Redesigning a minibinder against a DUF7153 domain-containing protein, one mutant at a time

The target is a DUF7153 domain-containing protein from Penaeus. The surface to be covered is mixed. Its greasy part includes Ile105, Pro107, Ile109, Leu149, Val153 and Met154. Around this lie basic residues (Lys137, Lys140, Arg146) and acidic ones (Glu110, Glu138, Glu158). Every structure and outcome here comes from computation, not from an experiment, so whether any of these designs really binds is unknown.

Target sequence: MDKDRQKVVATWIGRMEGVNHKNVKKAQKDLTKEVKSIVPSAGTLYGICENFDTYQHGGLFPLLHLSEDSGVVNKLLNTDSFLDSDVLGPGNMVDQGVFEEVACITPQIEGSGTTNSVIAVSAFKSIETSPNAKLIKEWKQWTGARAFLQDIVMAGLECTKIRFLVRVAPTEEPEGFYYMLTTEVPIREPSDEGLFVDTLQRFRVERWFGYNTIYRKIG

The binder is a 65-residue chain of three helices. Helix 2, helix 3 and the acidic loop between them face the target. Each mutant below starts from the best design so far, and its mutations are kept only if it takes over that title.

Starting binder: MSEERRRRIERFFERLERADDLSDEELFDYFDDFIADFFDDDDDDDDFADFLELMMAFIKRRRRR

A model of the two together, with the target as the first chain:
Amino acid sequence: MDKDRQKVVATWIGRMEGVNHKNVKKAQKDLTKEVKSIVPSAGTLYGICENFDTYQHGGLFPLLHLSEDSGVVNKLLNTDSFLDSDVLGPGNMVDQGVFEEVACITPQIEGSGTTNSVIAVSAFKSIETSPNAKLIKEWKQWTGARAFLQDIVMAGLECTKIRFLVRVAPTEEPEGFYYMLTTEVPIREPSDEGLFVDTLQRFRVERWFGYNTIYRKIG
Amino acid sequence: MSEERRRRIERFFERLERADDLSDEELFDYFDDFIADFFDDDDDDDDFADFLELMMAFIKRRRRR
Repeated sequence: MDKDRQKVVATWIGRMEGVNHKNVKKAQKDLTKEVKSIVPSAGTLYGICENFDTYQHGGLFPLLHLSEDSGVVNKLLNTDSFLDSDVLGPGNMVDQGVFEEVACITPQIEGSGTTNSVIAVSAFKSIETSPNAKLIKEWKQWTGARAFLQDIVMAGLECTKIRFLVRVAPTEEPEGFYYMLTTEVPIREPSDEGLFVDTLQRFRVERWFGYNTIYRKIG
Repeated sequence: MSEERRRRIERFFERLERADDLSDEELFDYFDDFIADFFDDDDDDDDFADFLELMMAFIKRRRRR
């Protein structure tokens, strides 16, 4: 295993059964309670931002857990003990993988960094059964990262971290996400989250593939 | 980043500062064209991060006017 690149365990979690427009907040809150006993304590649990309209797209994964902890990473790489979709019972979805950071762009932003950041996540399945070197090299173009970053900046927002990651385990999971683009934006004013949500919603209209979601930390 | 590349970036922003009447769409196009011409897949991600820093600073100054 190549030791030089940062690895991240990503776990997407959703509940499809019985969720509608009226009960989505309660359903997410209930799911969050169940999930905390399943995901590692080392890491960050994220929930879909309140103003992001998940109803039209089904809101497949209202929760995302990310962990960079080497113990968590190595356990999965060594044991292949990934969580199954069945872990939360029928009507739930879980997609878990170990991803390797291929690129990381960190503009230097002066001032006290707020701990209150919102993260946009674009996740992509693979058409192929193995990593595509050309897609990995040209990630800024086909993910839409360049256009999205320009939209963020034009809205007056700051971007502190952009990452492109590729799944390294499990190697054979055709239904799981294979590529991930993350974009981190600090929330300095109350209106910043709404601007970021609006920016991604417009970006999604122009893209025909990929799971594009905005999350905030919830625990 | 080389001195020559730094001067190209400086001239780009100087031209934008002088262009008073640009719409947000026109400004987006100027950034998009410059990025496509100036950066390729082989460029150092640190250089792109530096450009983003300048871009964010420029937009913040513009919004305060």

1. Phe28 sits on helix 2, facing the target. What happens when it becomes a small polar residue, F28N? The mutant outperforms the starting design in silico and becomes the best design so far. Phe28 lies against the target's Gln150 and Met154. Asn28 keeps Met154 and hydrogen-bonds to Gln150 through both its backbone and its side chain. A likely reason is that an amide suits polar Gln150 better than a ring does.

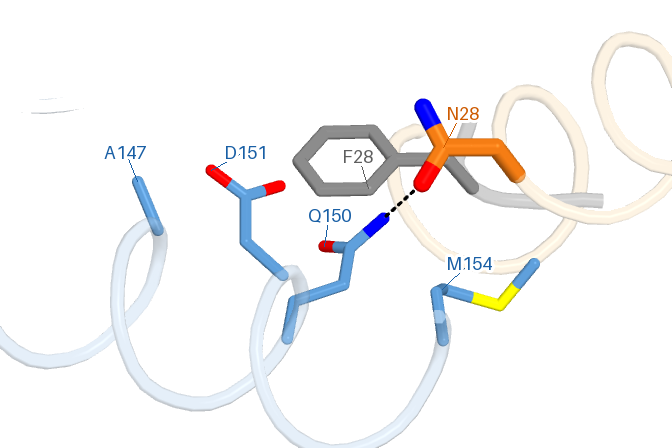
F28N in close-up, with the old side chain gray, the new one orange and target residues, including Gln150 and Met154, blue. In every panel, a dashed line is a polar contact in that particular model; a bond that most other predictions lack is treated as absent in the text.

2. Would a longer amide do as well? This mutant combines N28Q with D42E in the loop and A49P and R63N on helix 3. It is strongly disfavored by the calculation, so Asn28 stays. Gln28 touches Met154 but loses both hydrogen bonds to Gln150. Glu42 gives up Asp42's salt bridge with the target's Lys137 and sits near Glu138, a like charge. Asn63 loses Arg63's hydrogen bonds to the target's backbone at Met154 and Ala155. Proline inside a helix may also cost stability, but the four effects cannot be separated.

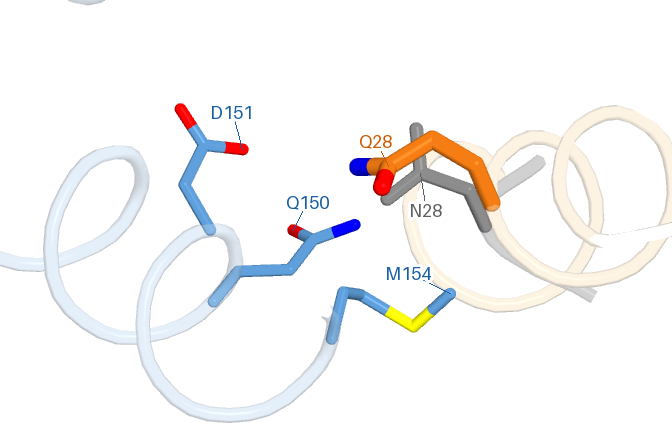
N28Q beside the target's Gln150, Asp151 and Met154.

3. Can several contact positions change together? L27Y and N28G alter helix 2, while F48Q and E53Q alter helix 3. The mutant underperforms by a wide margin in silico and is dropped. In the best design so far, Leu27 rests on Met154, Asn28 bonds to Gln150, Phe48 covers Arg146, and Glu53 hydrogen-bonds to the backbone of Gln108. The model finds no reliable placement for the mutant, so its new contacts cannot be read. Losing the greasy side chain at 48 may contribute, though nothing here isolates it.

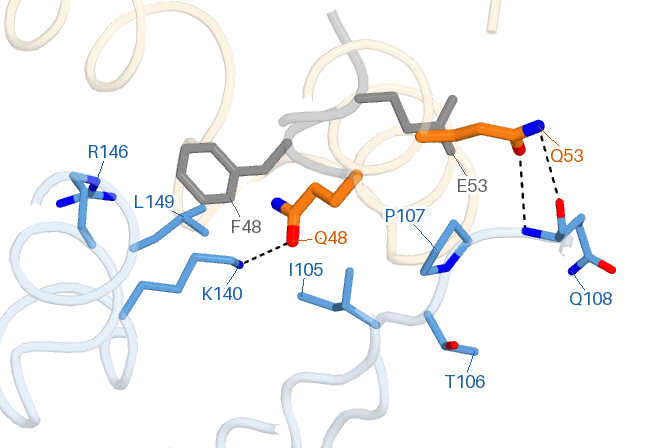
F48Q and E53Q near target residues Pro107, Gln108, Lys140 and Arg146.

4. Glu53 on helix 3 lies close to the target's Pro107. Would an aromatic ring, E53F, serve better there? The calculation disfavors it, and Glu53 stays. Glu53 touches Pro107 and Gln108, and its side chain hydrogen-bonds to the backbone of Gln108. Phe53 keeps only the packing against Gln108. As the sole mutation, it makes a useful test: the probable cost is the hydrogen bond, which a phenylalanine side chain cannot make.

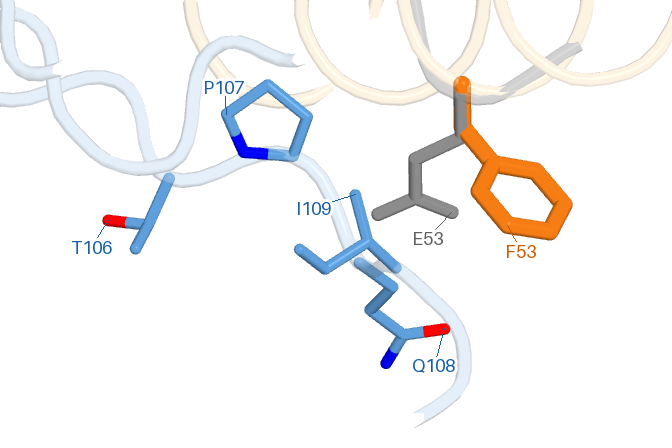
E53F beside the target's Pro107, Gln108 and Ile109.

5. What if the acidic stretch is altered as well? L27Y on helix 2 joins D40E in the loop, with D45M and E53N on helix 3. In silico, this mutant falls far behind the best design so far, which remains unchanged. Asp45 had been touching Ile105 and pairing with Lys140, while Asp40's backbone bonded to Arg146. No trustworthy complex emerges to show what replaces these contacts. Methionine cannot offer Lys140 a negative charge, which may be part of the problem, but the blame is shared among four mutations.

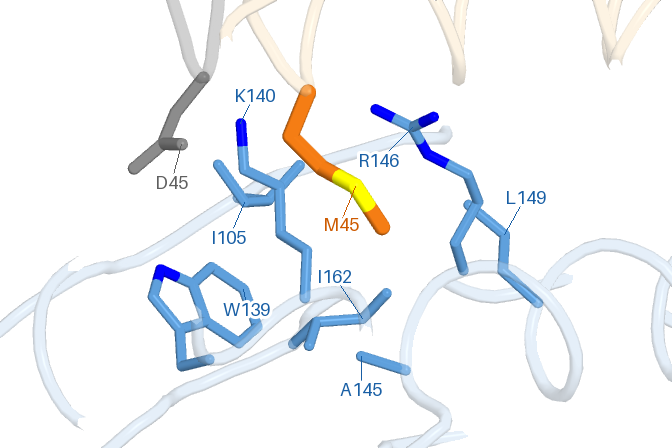
D45M near target residues Ile105, Trp139, Lys140 and Arg146.

6. Could a shorter acid work at 53? E53D is tried with K60R, also on helix 3, and A19N in a loop away from the target. The mutant underperforms in silico, and none of the three is kept. Asp53 still touches Gln108 but loses Pro107 and the hydrogen bond to the Gln108 backbone. Arg60 gains a salt bridge with Glu158, where Lys60 only rested against it. Asp53's shorter reach could explain the setback, although the mutations were made together.

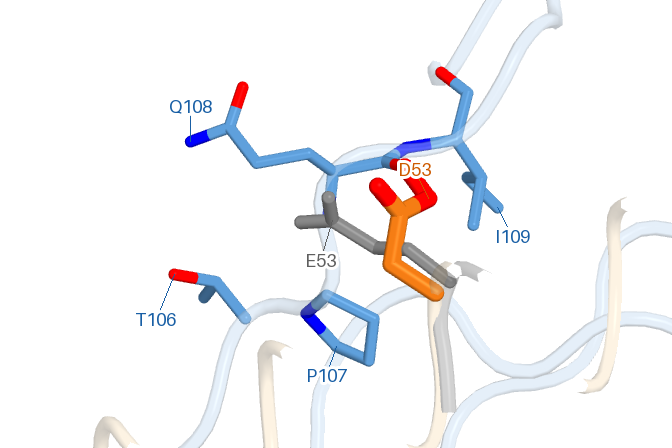
E53D beside the target's Pro107, Gln108 and Ile109.

7. And if K60R returns with a different partner, I35S on helix 2? This pair is favored by the calculation and becomes the best design so far, now carrying Asn28, Ser35 and Arg60. Position 35 only grazes the target before and after. Arg60 goes from resting on Glu158 to pairing with both Glu110 and Glu158. In the loop, Asp43 also gains a salt bridge with Arg146. An arginine between two acids is a plausible source of the gain, but I35S was not tested separately.

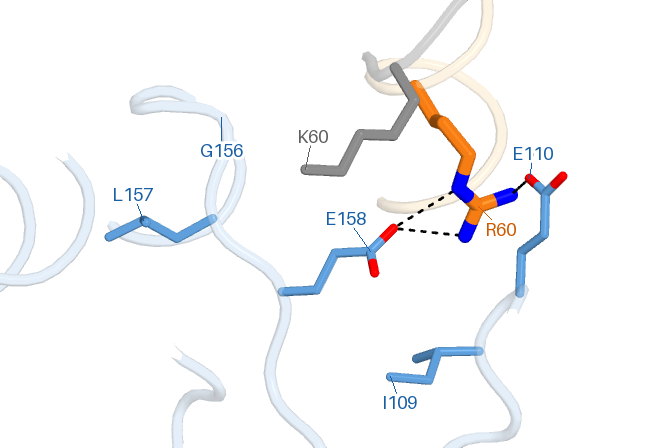
K60R near the target's acidic residues Glu110 and Glu158.

8. Does helix 2 need its greasy residues? L27K and F31T replace two of them. The mutant is heavily disfavored by the calculation, and both originals stay. Leu27 rests on Met154, which Lys27 hardly meets. Thr31 still reaches Gln150 and Met154, as Phe31 did, but with a smaller side chain. Asn28 also loses its side-chain hydrogen bond to Gln150. The likeliest reading is that Met154 loses greasy cover, with the share of each mutation unknown.

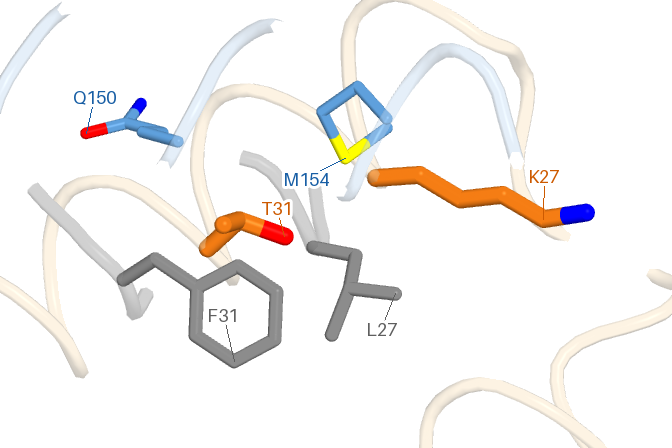
L27K and F31T around the target's Gln150 and Met154.

9. Can Met56, in the middle of helix 3, become polar? M56Q comes with D32S on helix 2 and R11E on helix 1, which is away from the target. The calculation sees no real difference, so the best design so far stands. Ser32 keeps Asp32's hydrogen bond to Gln150. Met56 touches Pro107, Ile109, Val153 and Glu158; Gln56 keeps the last two and hydrogen-bonds to the backbone of Cys159. That new bond may offset the lost greasy contact.

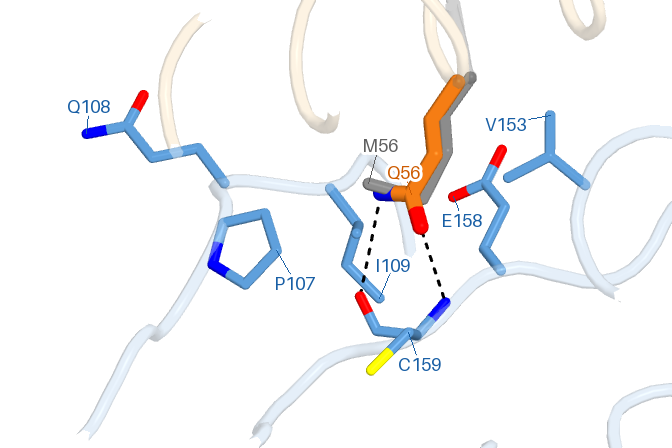
M56Q near target residues Pro107, Ile109, Val153 and Cys159.

10. What becomes of the design when four charged positions change at once? The mutations are D42E in the loop, and D45M, E53P and R64H on helix 3. The result is far worse in silico, and all four are dropped. Asp42 had paired with Lys137, Asp45 with Lys140 and Arg64 with Glu110, while Glu53 held the Gln108 backbone. The new complex is too uncertain to interpret. Proline within helix 3 is one suspect, since it tends to disrupt helices, but it is not the only one.

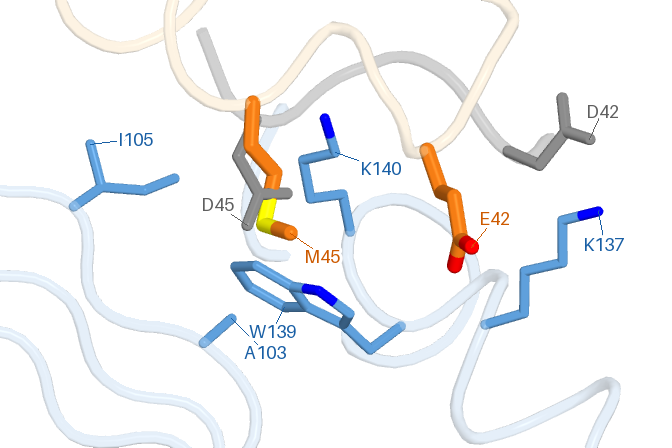
D42E and D45M near the target's Lys137, Trp139 and Lys140.

11. Phe48 lies among both greasy and basic target residues. Could an acid exploit the basic ones? F48D is paired with F39Y in the loop. The calculation strongly disfavors the mutant, and both phenylalanines remain. Phe48 covers Ile105, Lys140, Arg146 and Leu149. Asp48 wins salt bridges with Lys140 and Arg146 but loses Leu149, while Tyr39 still rests on Arg146. Asp42 also loses its pairing with Lys137. Perhaps the new charge pairs do not repay the lost greasy surface.

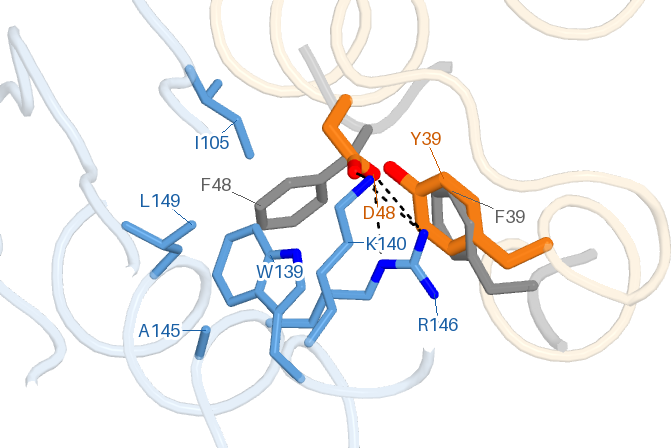
F39Y and F48D near target residues Ile105, Lys140, Arg146 and Leu149.

12. What about swapping one greasy residue for another? L27F enlarges a side chain on helix 2, and L52V trims one on helix 3. The mutant underperforms badly in silico, so both leucines stay. Phe27 still meets Met154. Val52 keeps Pro107 and gains Ile105 but loses Leu149, and Phe31 no longer touches Met154. With contacts both won and lost, the size of the drop is not clearly explained.

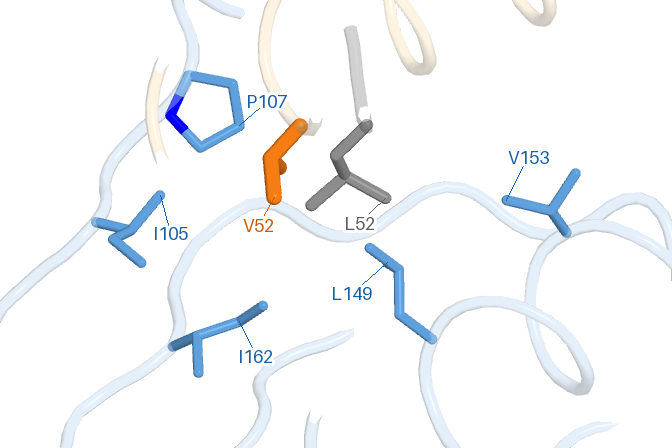
L52V beside the target's Ile105, Pro107 and Leu149.

13. How does M56Q fare alone? It comes out level with the best design so far, which keeps Met56. The contact changes at 56 are familiar: Pro107 and Ile109 are lost, Val153 and Glu158 remain, and the Cys159 backbone gains a hydrogen bond. Asn28 and Ile59 also touch Met154. The calculation appears to accept either a greasy or a polar residue here.

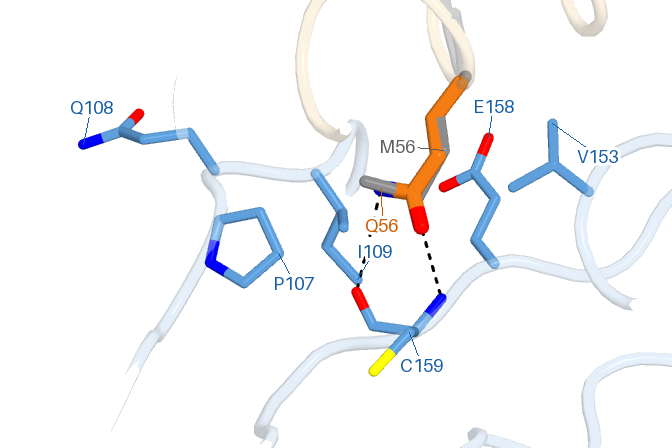
M56Q, as a single mutation, near the target's Ile109, Val153, Glu158 and Cys159.

14. Must Asp43 in the loop be acidic? D43H is combined with I59V on helix 3. The calculation puts this mutant far behind, and neither mutation is kept. His43 keeps the backbone hydrogen bond to Lys140 but loses Asp43's salt bridge with Arg146, resting on Glu138 instead. Val59 still touches Val153 and adds Leu157. The missing negative charge opposite Arg146 is a reasonable suspect, though I59V may matter too.

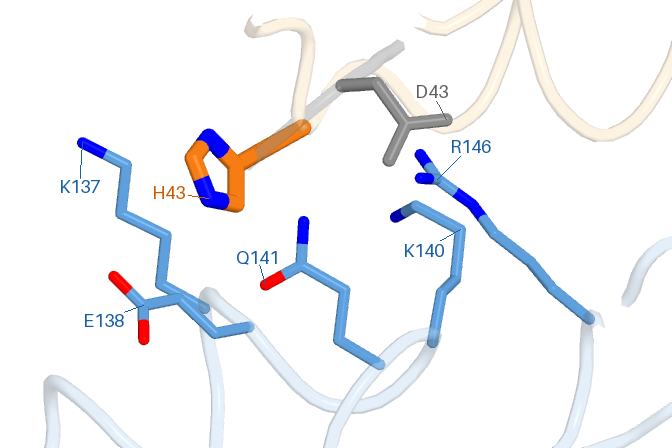
D43H near the target's Glu138, Lys140 and Arg146.

15. If Gln56 is tolerated, is leucine? M56L is tried with D32N on helix 2. This mutant is far weaker in silico, and the best design so far is unchanged. Asn32 keeps the hydrogen bond to Gln150. Leu56 touches Val153, Gly156 and Glu158 but not Pro107 or Ile109. Gln56 loses those same two residues without penalty, so their loss alone does not explain the result. The contacts leave the cause open.

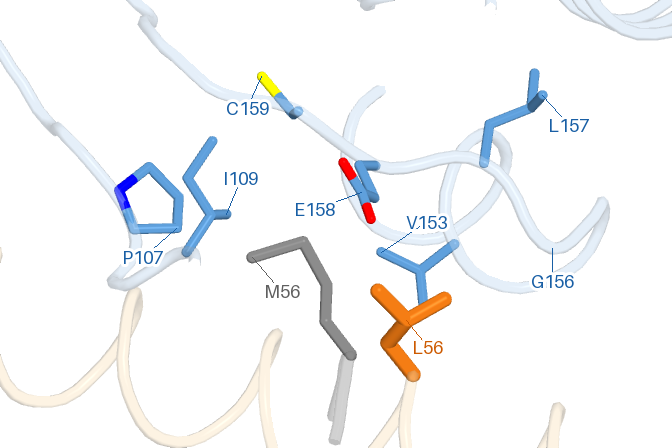
M56L near target residues Pro107, Ile109, Val153 and Glu158.

16. Can changes seen earlier work in new company? D32S on helix 2 joins E53D, M56Q and I59M on helix 3. The mutant outperforms in silico, and all four mutations are carried forward. Ser32 keeps Gln150, and Gln56 again bonds to the Cys159 backbone. This time Asp53 retains the hydrogen bond to the Gln108 backbone. Met59 adds Met154 to Val153, and Arg63 pairs with Glu158. Met59's longer greasy side chain may help, but the gain belongs to the set.

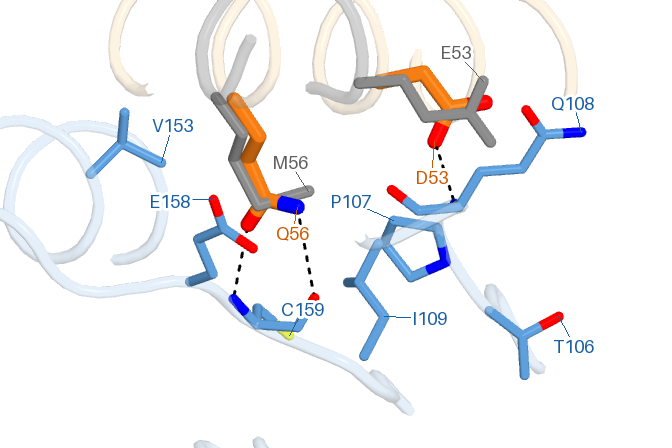
E53D and M56Q near the target's Pro107, Gln108, Val153 and Cys159.

17. Is there room for a larger ring at 48? F48W comes with L52I and L54H, all on helix 3. The calculation favors this mutant, and its three mutations are kept. Trp48 retains Phe48's contacts with Ile105, Lys140, Arg146 and Leu149 and adds Trp139, Ala145 and Ile162. Ile52 still covers Pro107 and Leu149, while position 54 does not touch the target. Tryptophan's larger aromatic surface is the likely benefit, though it was not tested alone.

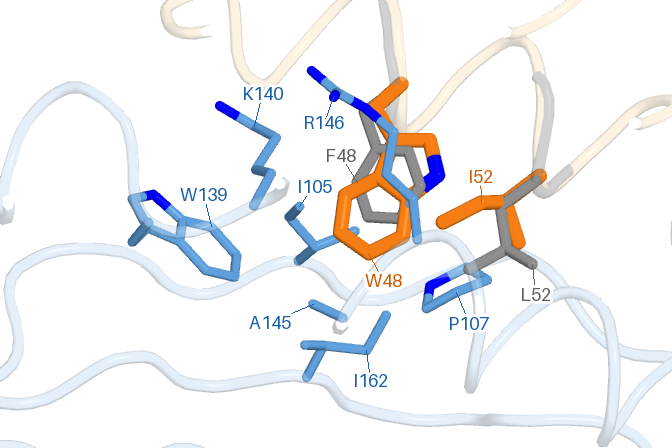
F48W and L52I near target residues Ile105, Trp139, Lys140, Arg146 and Ile162.

This last mutant is the best design overall, and the calculation places it far ahead of the starting binder. It carries F28N, D32S, I35S, F48W, L52I, E53D, L54H, M56Q, I59M and K60R.

Final binder: MSEERRRRIERFFERLERADDLSDEELNDYFSDFSADFFDDDDDDDDWADFIDHMQAFMRRRRRR

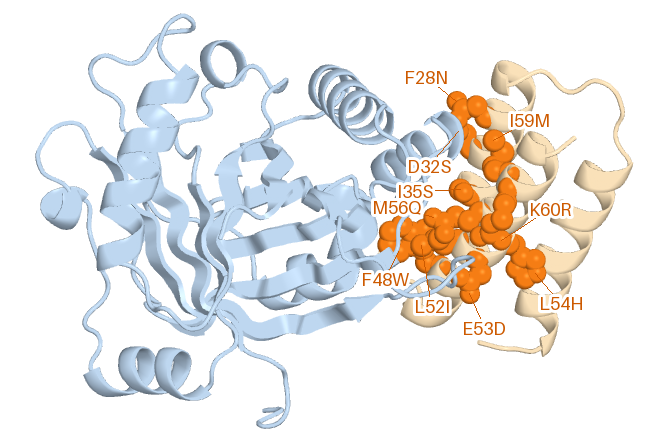
The whole final complex, with the target pale blue, the binder pale orange and the side chains that differ from the start shown as orange spheres.

What does this target want from a binder? On helix 2, the predictions favor greasy Leu27 and Phe31 over Met154, with a small amide at 28 for Gln150. F28N earned its place alone; the replacements at 27 and 31 failed only in company. Serine at 32 keeps the Gln150 hydrogen bond.

In the loop and at the start of helix 3, they favor aspartates at 42, 43 and 45, facing Lys137, Lys140 and Arg146. Mutants that changed these residues did far worse, but always with other mutations present.

On helix 3, a broad aromatic at 48 is favored, with leucine or isoleucine at 52. Position 53 wants an acid that holds the Gln108 backbone: phenylalanine alone was worse, and aspartate succeeded in one set but not another. Position 56 accepts methionine or glutamine, while leucine appeared only in a failed pair. Methionine at 59 belongs to a successful set. Arginines at 60, 63 and 64 suit Glu110 and Glu158, although K60R had mixed results depending on its partners.

The predictions advise against stripping greasy cover from Met154, replacing the loop's acids, or placing proline within helix 3. They also suggest that a new salt bridge may not make up for lost packing, and that a mutation should be judged in its context.